User: How does a small helical binder cover a surface where greasy side chains lie among charged ones, without burying a charge unpaired? The target is a Clp R domain-containing protein from Actinomadura, and the minibinder has 69 residues.

Target: MENSDPGPIHTPRYLRTITAADDLARRMGHPHAGAEHLFLALLRDKNAIPTQILSTKIDLDDLDAEIVALMTSAGYLRSSSDDETDP

Starting binder: SSKKLTLKEIEKALEEYEKDLRKYYKKNRHKPNDPEVDISLVLLAMAAVREMKRFIKEAIKEEKKKKKQ

The predicted pose of the binder on its target:
Amino acid sequence: MENSDPGPIHTPRYLRTITAADDLARRMGHPHAGAEHLFLALLRDKNAIPTQILSTKIDLDDLDAEIVALMTSAGYLRSSSDDETDP
Amino acid sequence: SSKKLTLKEIEKALEEYEKDLRKYYKKNRHKPNDPEVDISLVLLAMAAVREMKRFIKEAIKEEKKKKKQ
């Protein structure tokens, strides 16, 4: 029984969320898994407490679609790949 | 479904969500190992939403500059 762990959070759901975020970045062709990938992975876990709270504020399917649209936009890809905005 | 939320609507929802996450955490932080409370995941969500709010605010700035042309 590890009741004195002072370090990071190690729940199975936590670890699964991190893995899902990394997988999302890979599937989207992004060079980094960031907080937006983590957020998206979490909102797709319909049984998670934070996700249930979020669902009371906004439609999860609508939010998912808009976040994906932002993460695949030219503006997002530009800032992720160190491209300049100069034409 | 392909409904299009505005970035401002998302920003508002994330602010309310963050407030509710913080309230939930403060109410339940005495039970860090209770699986029904899932404090570790709530902490993860609080960190993620903080950064997602920054992401949305930057996107609003970019949308405002480009859509006004």

Model: Largely through two helices, whose side chains must suit both the shape and polarity of the site. All structures and binding outcomes here come from computational prediction, not measurement. Each design is compared with the baseline, the best so far. Substituted residues always belong to the binder, and the residues they touch to the target.

User: The first design has K3W, E16D and S40K. Lys3 grazes the target's Asp62, Glu16 lies against Lys57, and Ser40 meets Ile9. What happens?

Model: It comes out level in the prediction, so the start remains the baseline. Trp3 finds no lasting partner, while Asp16 and Lys40 keep their predecessors' contacts.

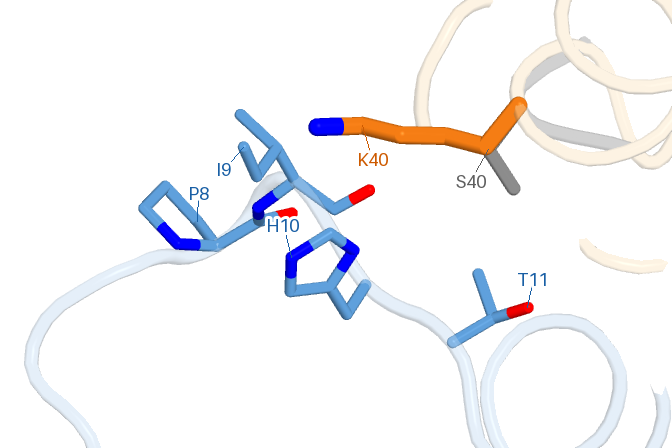
S40K beside the target's Pro8, Ile9, His10 and Thr11, with the old side chain gray, the new one orange and target residues blue. These views use one predicted model apiece and draw its polar contacts as dashes; the text counts only contacts that most of the models share.

User: What about E16R, L41F and I56N? Glu16 touches the target's Lys57, Leu41 sits against Arg13, Leu42 and Pro50, and Ile56 brushes Leu70.

Model: This design is predicted to bind far more weakly, and its pose shifts. Arg16 brings positive charge near the target's Lys57, Phe41 lies against Tyr14, Thr17 and Leu42, and Asn56 makes little contact. Repulsion and an awkwardly seated ring are plausible causes, but neither is isolated.

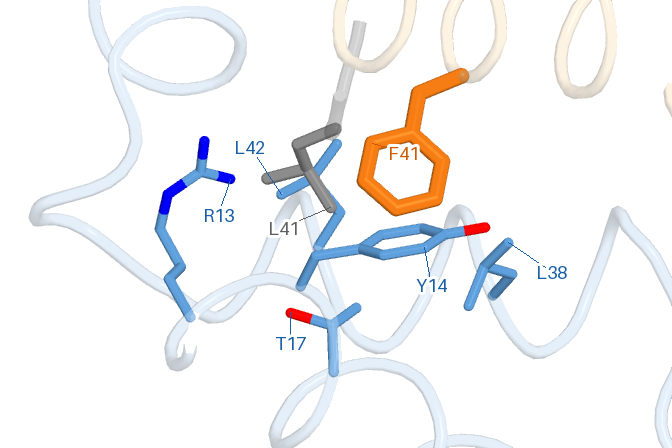
L41F near the target's Arg13, Tyr14, Thr17 and Leu42, with the old binder overlaid on the new pose.

User: And L7E with L44M? Leu7 rests on the target's Leu70, and Leu44 on Tyr14, Thr17, Ile18 and Leu38.

Model: Predicted binding is essentially unchanged. Glu7 leaves the target, while Met44 keeps leucine's partners. Flexible, nonpolar methionine seems an adequate stand-in, and the contact at 7 looks dispensable.

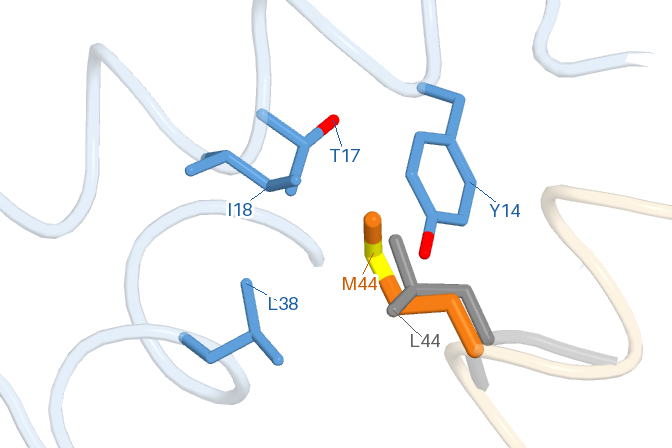
L44M among the target's Tyr14, Thr17, Ile18 and Leu38.

User: Next are L7V, L43K and F55K. Leu7 touches the target's Leu70, Leu43 has no steady partner, and Phe55 covers Leu70, Met71 and Tyr76.

Model: The prediction is about even. Val7 and Lys43 stay off the target, and Lys55 forms a salt bridge with its Glu36. That charge pair may offset the lost aromatic packing.

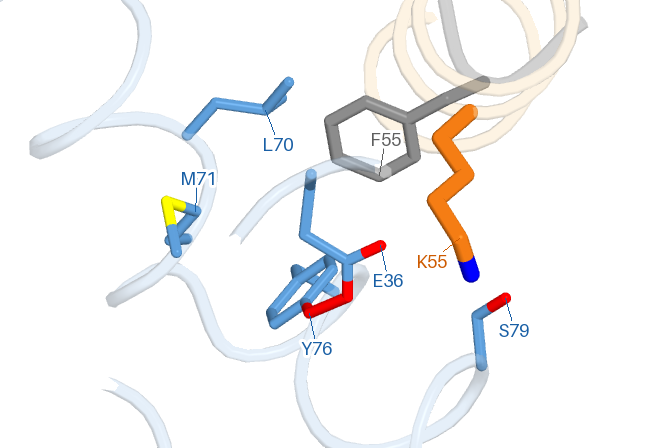
F55K with the target's Glu36, Leu70, Met71 and Tyr76.

User: How do K3R, A13M and L14K fare? Lys3 skims the target's Asp62, Ala13 meets Ile58, and Leu14 meets Phe39.

Model: They neither gain nor lose in the prediction. Arg3 makes a backbone hydrogen bond to the target's Asp62, Met13 spreads across Leu54, Ile58 and Leu63, and Lys14 lets go of Phe39. Gains and losses may cancel.

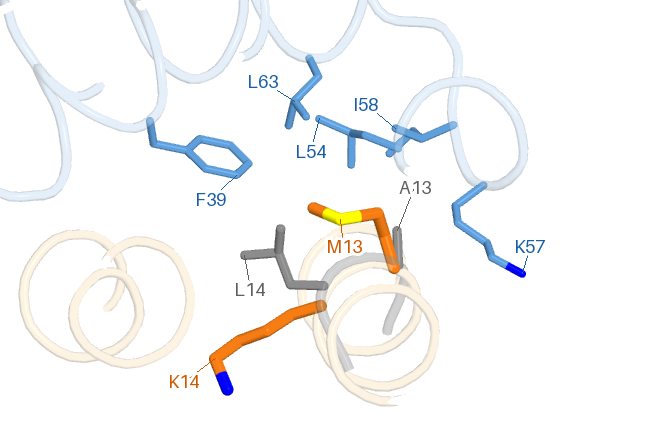
A13M and L14K near the target's Phe39, Leu54, Ile58 and Leu63.

User: Consider Y17F, E36D and S40P. Tyr17 lies against the target's Phe39, Pro50, Ile53 and Leu54 and hydrogen-bonds to the Pro50 backbone. Glu36 grazes Ile49, and Ser40 touches Ile9.

Model: The design is predicted to bind about as well. Phe17 keeps the packing without the hydrogen bond, suggesting that the hydroxyl is expendable. Asp36 stays marginal, and Pro40 meets the target's Tyr14.

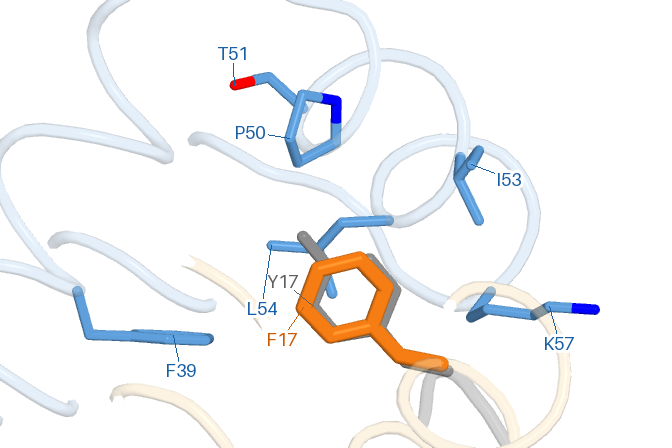
Y17F among the target's Phe39, Pro50, Ile53 and Leu54.

User: What of L5Y, Y17R and L44R? Leu5 touches the target's Ile58, Asp62 and Leu63, Tyr17 the patch around Pro50, and Leu44 the patch around Tyr14 and Leu38.

Model: This one falls far behind in the prediction. No reliable pose emerges, so new contacts cannot be described. Putting arginines into largely nonpolar patches is probably costly, though Tyr5 may contribute.

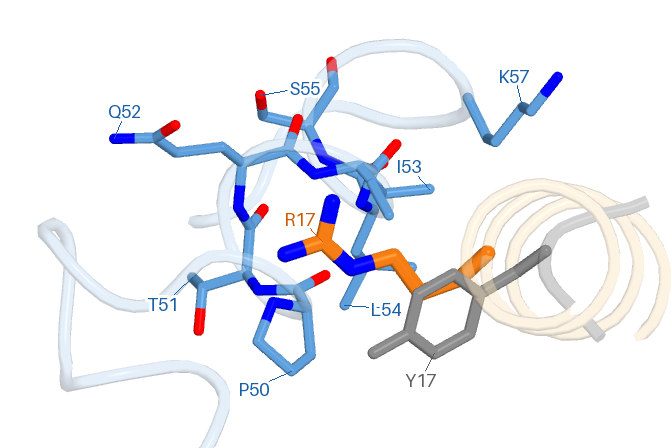
Y17R overlaid on the earlier pose, near the target's Pro50, Ile53, Leu54 and Lys57.

User: And V37A with S40D? Val37 brushes the target's Ile49, and Ser40 rests on Ile9.

Model: The prediction hardly moves, so the start is still the baseline. Ala37 remains peripheral. Asp40 hydrogen-bonds to the target's Thr11, including its backbone, and touches Tyr14. Such bonds may merely replace those made with water.

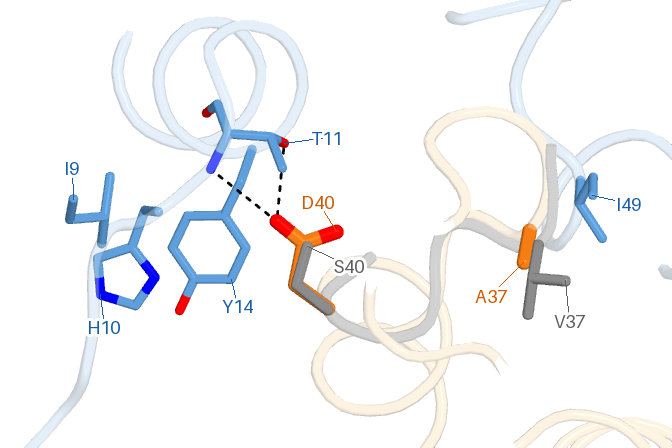
S40D and V37A with the target's Ile9, Thr11, Tyr14 and Ile49.

User: Now take L5V, S40P and L41Y. Leu5 contacts the target's Ile58, Asp62 and Leu63, Ser40 contacts Ile9, and Leu41 contacts Arg13, Leu42 and Pro50.

Model: It is predicted to bind more tightly and becomes the baseline, carrying all three substitutions forward. Tyr41 keeps leucine's partners, adds the target's Tyr14, Thr17 and Ala48, and hydrogen-bonds to Thr17. Val5 loses Leu63, and Pro40 makes only glancing contact. A ring with a polar tip plausibly suits this mixed pocket, although the substitutions are not separated here.

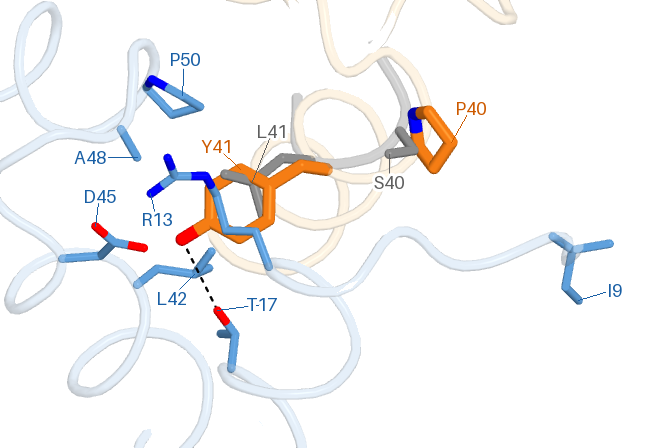
L41Y and S40P near the target's Ile9, Arg13, Thr17, Leu42 and Pro50.

User: From there, what do V5I, Y41R and I56K do? Val5 touches the target's Ile58 and Asp62, Tyr41 fills the pocket by Thr17, and Ile56 grazes Leu70.

Model: The design comes out behind in the prediction. Ile5 keeps valine's contacts, and Lys56 has no steady partner. Arg41 retains the hydrogen bond and forms a salt bridge with the target's Asp45, but loses Pro50 and sits near the positive Arg13. Repulsion and poorer packing may outweigh the new bridge.

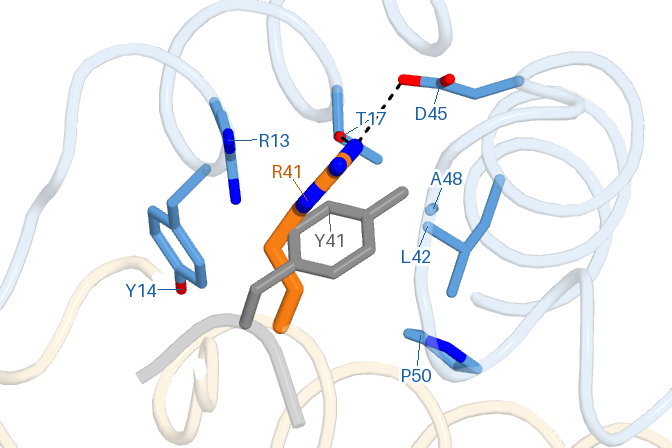
Y41R with the target's Arg13, Thr17, Asp45 and Pro50.

User: What about D20S and E36A? Asp20 forms a salt bridge with the target's Lys57, and Glu36 skims Ile49.

Model: Predicted binding holds steady. Ser20 hydrogen-bonds to the target's Lys57, and Ala36 stays marginal. A neutral polar partner seems sufficient for that lysine.

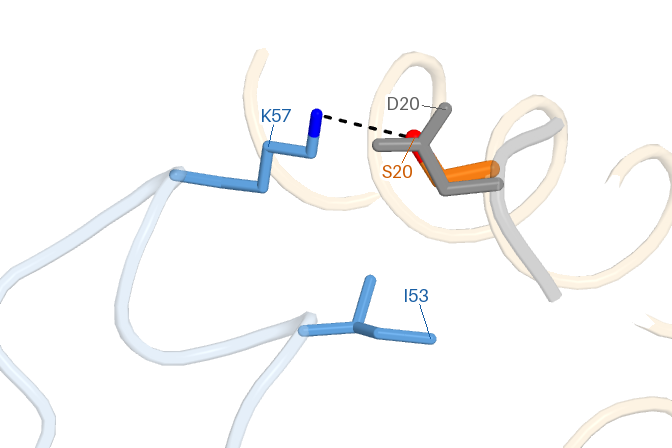
D20S beside the target's Ile53 and Lys57.

User: Then R29K, Y41L and A48V? Arg29 has no steady partner, Tyr41 occupies the target's Thr17 pocket, and Ala48 meets Leu38 and Phe39.

Model: It ties with the baseline in the prediction and is not kept. Lys29 stays free, Leu41 loses the target's Thr17 and Ala48, and Val48 keeps alanine's partners. Valine's extra bulk might compensate for the lost tyrosine.

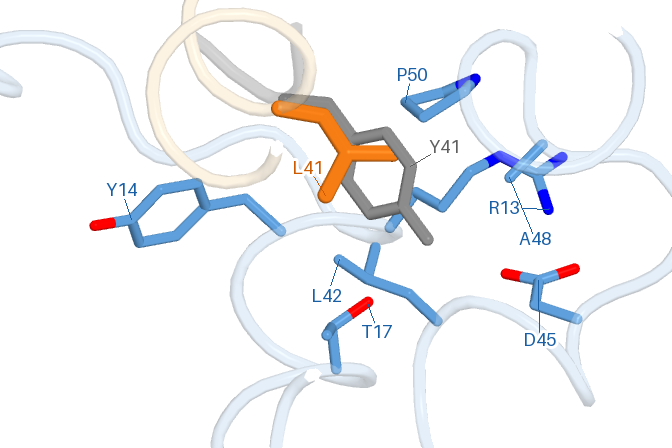
Y41L among the target's Arg13, Tyr14, Thr17, Leu42 and Pro50.

User: How about A13M with Y17I? Ala13 touches the target's Lys57 and Ile58, while Tyr17 spans Phe39, Pro50, Ile53 and Leu54.

Model: The pair is predicted to bind much worse. Met13 keeps alanine's partners, but Ile17 reaches only the target's Leu54 and Lys57, and the hydrogen bond is gone. Since Met13 and Phe17 each appear in earlier level designs, losing the ring is the likelier cause.

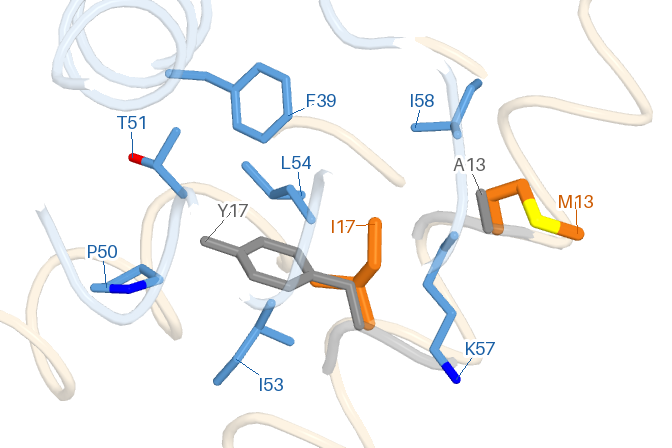
Y17I and A13M near the target's Phe39, Pro50, Ile53, Leu54 and Ile58.

User: Next come V5L, E51M and M52F. Val5 meets the target's Ile58 and Asp62, Glu51 meets Ala35, and Met52 meets Glu36, Phe39 and Ile67.

Model: There is no clear predicted difference. Leu5 regains the target's Leu63, Met51 only brushes Ala35 and Leu38, and Phe52 keeps methionine's partners. Position 52 apparently accepts either large nonpolar residue.

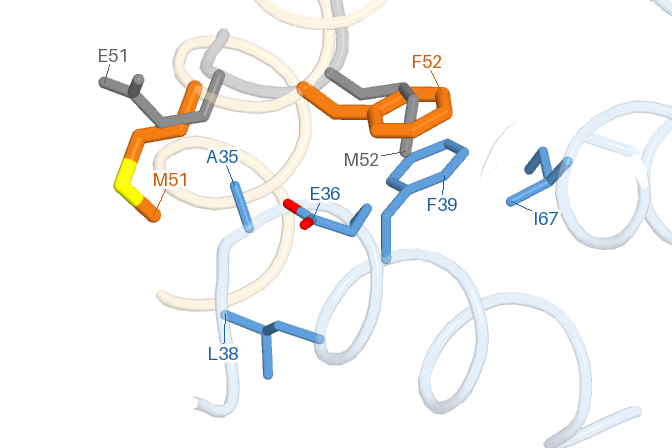
M52F and E51M with the target's Ala35, Glu36, Phe39 and Ile67.

User: And A13L, Y17L and Y41L? Ala13 lies by the target's Lys57 and Ile58, Tyr17 on the Pro50 patch, and Tyr41 in the Thr17 pocket.

Model: Weaker binding is predicted. Leu13 adds the target's Leu54 and Leu63, but Leu17 touches only Ile53 and Leu54, and Leu41 only Arg13, Leu42 and Ala48. Extra packing at 13 seemingly cannot replace both tyrosines.

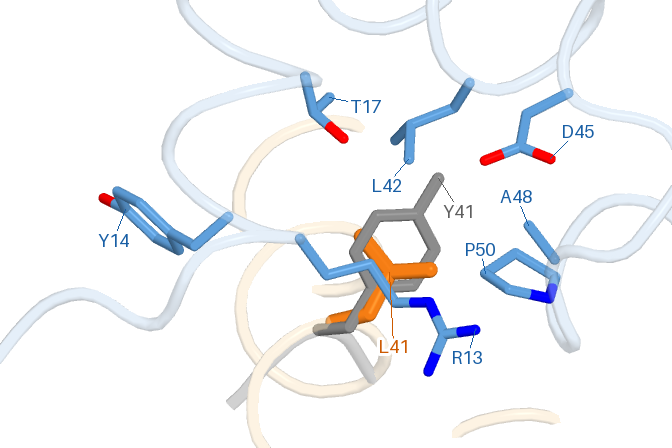
Y41L near the target's Arg13, Thr17, Leu42 and Ala48.

User: What happens with V5K and A59Y? Val5 rests on the target's Ile58 and Asp62, and Ala59 on Leu70.

Model: The design is predicted to bind worse. Lys5 makes no lasting contact, and Tyr59 still touches only the target's Leu70. Lost nonpolar packing at 5 or crowding at 59 could be responsible.

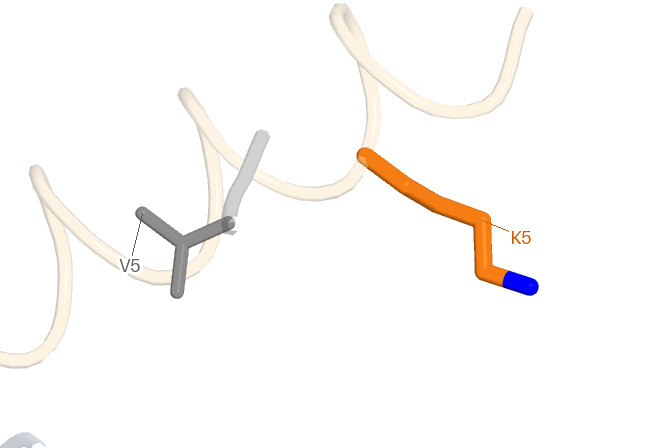
V5K with the old binder overlaid on the new pose and no target residue close enough to draw.

User: Consider Y17F, N33D and P40D. Tyr17 covers the target's Pro50 patch and bonds to its backbone, Asn33 has no steady partner, and Pro40 grazes Thr11 and Tyr14.

Model: This comes out even in the prediction. Phe17 again preserves the packing, Asp33 stays free, and Asp40 touches the target's Tyr14. The ring at 17 appears to matter more than its hydroxyl.

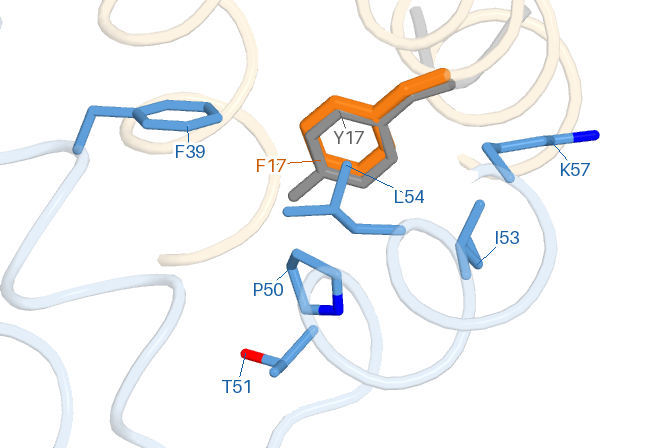
Y17F against the target's Phe39, Pro50, Ile53 and Leu54.

User: And S1M with Y41L? Ser1 has no steady partner, while Tyr41 fills its pocket and hydrogen-bonds to the target's Thr17.

Model: It falls behind in the prediction. Met1 stays off the target, and Leu41 retains only Arg13, Leu42 and Pro50. The binder's Asp38 also loses its salt bridge with the target's Arg13. With position 1 uninvolved, this is the clearest evidence that Tyr41 helps.

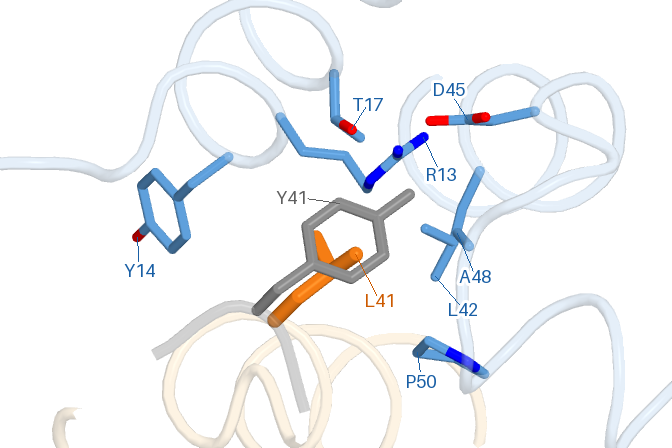
Y41L with the target's Arg13, Tyr14, Thr17, Leu42 and Pro50.

User: What about S2P and A48V? Ser2 makes no lasting contact, and Ala48 sits against the target's Leu38 and Phe39.

Model: This design is predicted to bind better and becomes the baseline. Pro2 stays off the target, while Val48 adds Leu42 to alanine's partners, although some neighboring contacts lapse. Valine probably fills spare nonpolar space, which would also explain the earlier tie when it accompanies Y41L. An effect of Pro2 cannot be excluded.

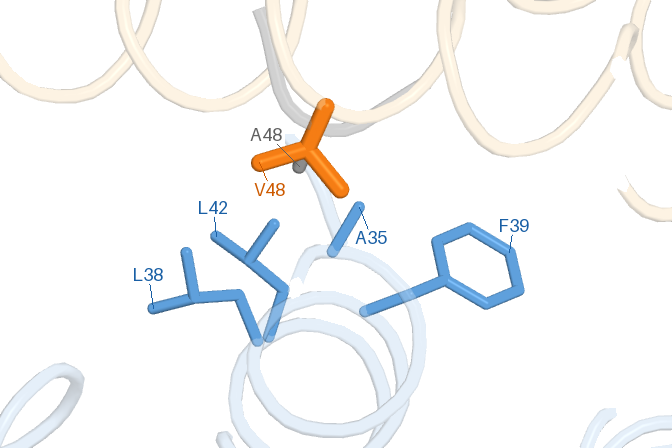
A48V among the target's Ala35, Leu38, Phe39 and Leu42.

User: Which design is best overall, and what does this target want?

Model: That last one, carrying S2P, L5V, S40P, L41Y and A48V. It comes out far ahead of the start in the prediction, with a confidently modelled interface.

Final binder: SPKKVTLKEIEKALEEYEKDLRKYYKKNRHKPNDPEVDIPYVLLAMAVVREMKRFIKEAIKEEKKKKKQ

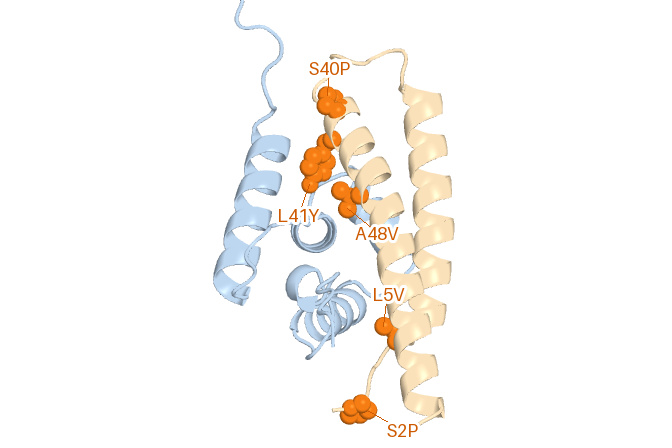
The final complex, with the target pale blue, the binder pale orange and side chains that differ from the start as orange spheres.

The predictions favor an aromatic ring at binder position 17, tyrosine or phenylalanine, over the target's Pro50, Ile53 and Leu54. At binder position 41 they favor tyrosine, which packs between the target's Arg13, Tyr14, Leu42 and Pro50 while hydrogen-bonding to Thr17. At binder position 48 they favor valine against the target's Leu38, Phe39 and Leu42.

Supporting contacts come from valine or leucine at binder position 5, leucine or methionine at 44, and methionine or phenylalanine at 52. Acidic or small polar residues suit the target's Lys57, while binder positions 7, 36 and 40 tolerate varied chemistry.

The predictions argue against aliphatic replacements at binder position 17 and a return to leucine at 41. Less certainly, because the substitutions come in groups, they disfavor phenylalanine at 41, positive charge facing the target's Arg13 or Lys57, and charged side chains at binder positions 5, 17 and 44.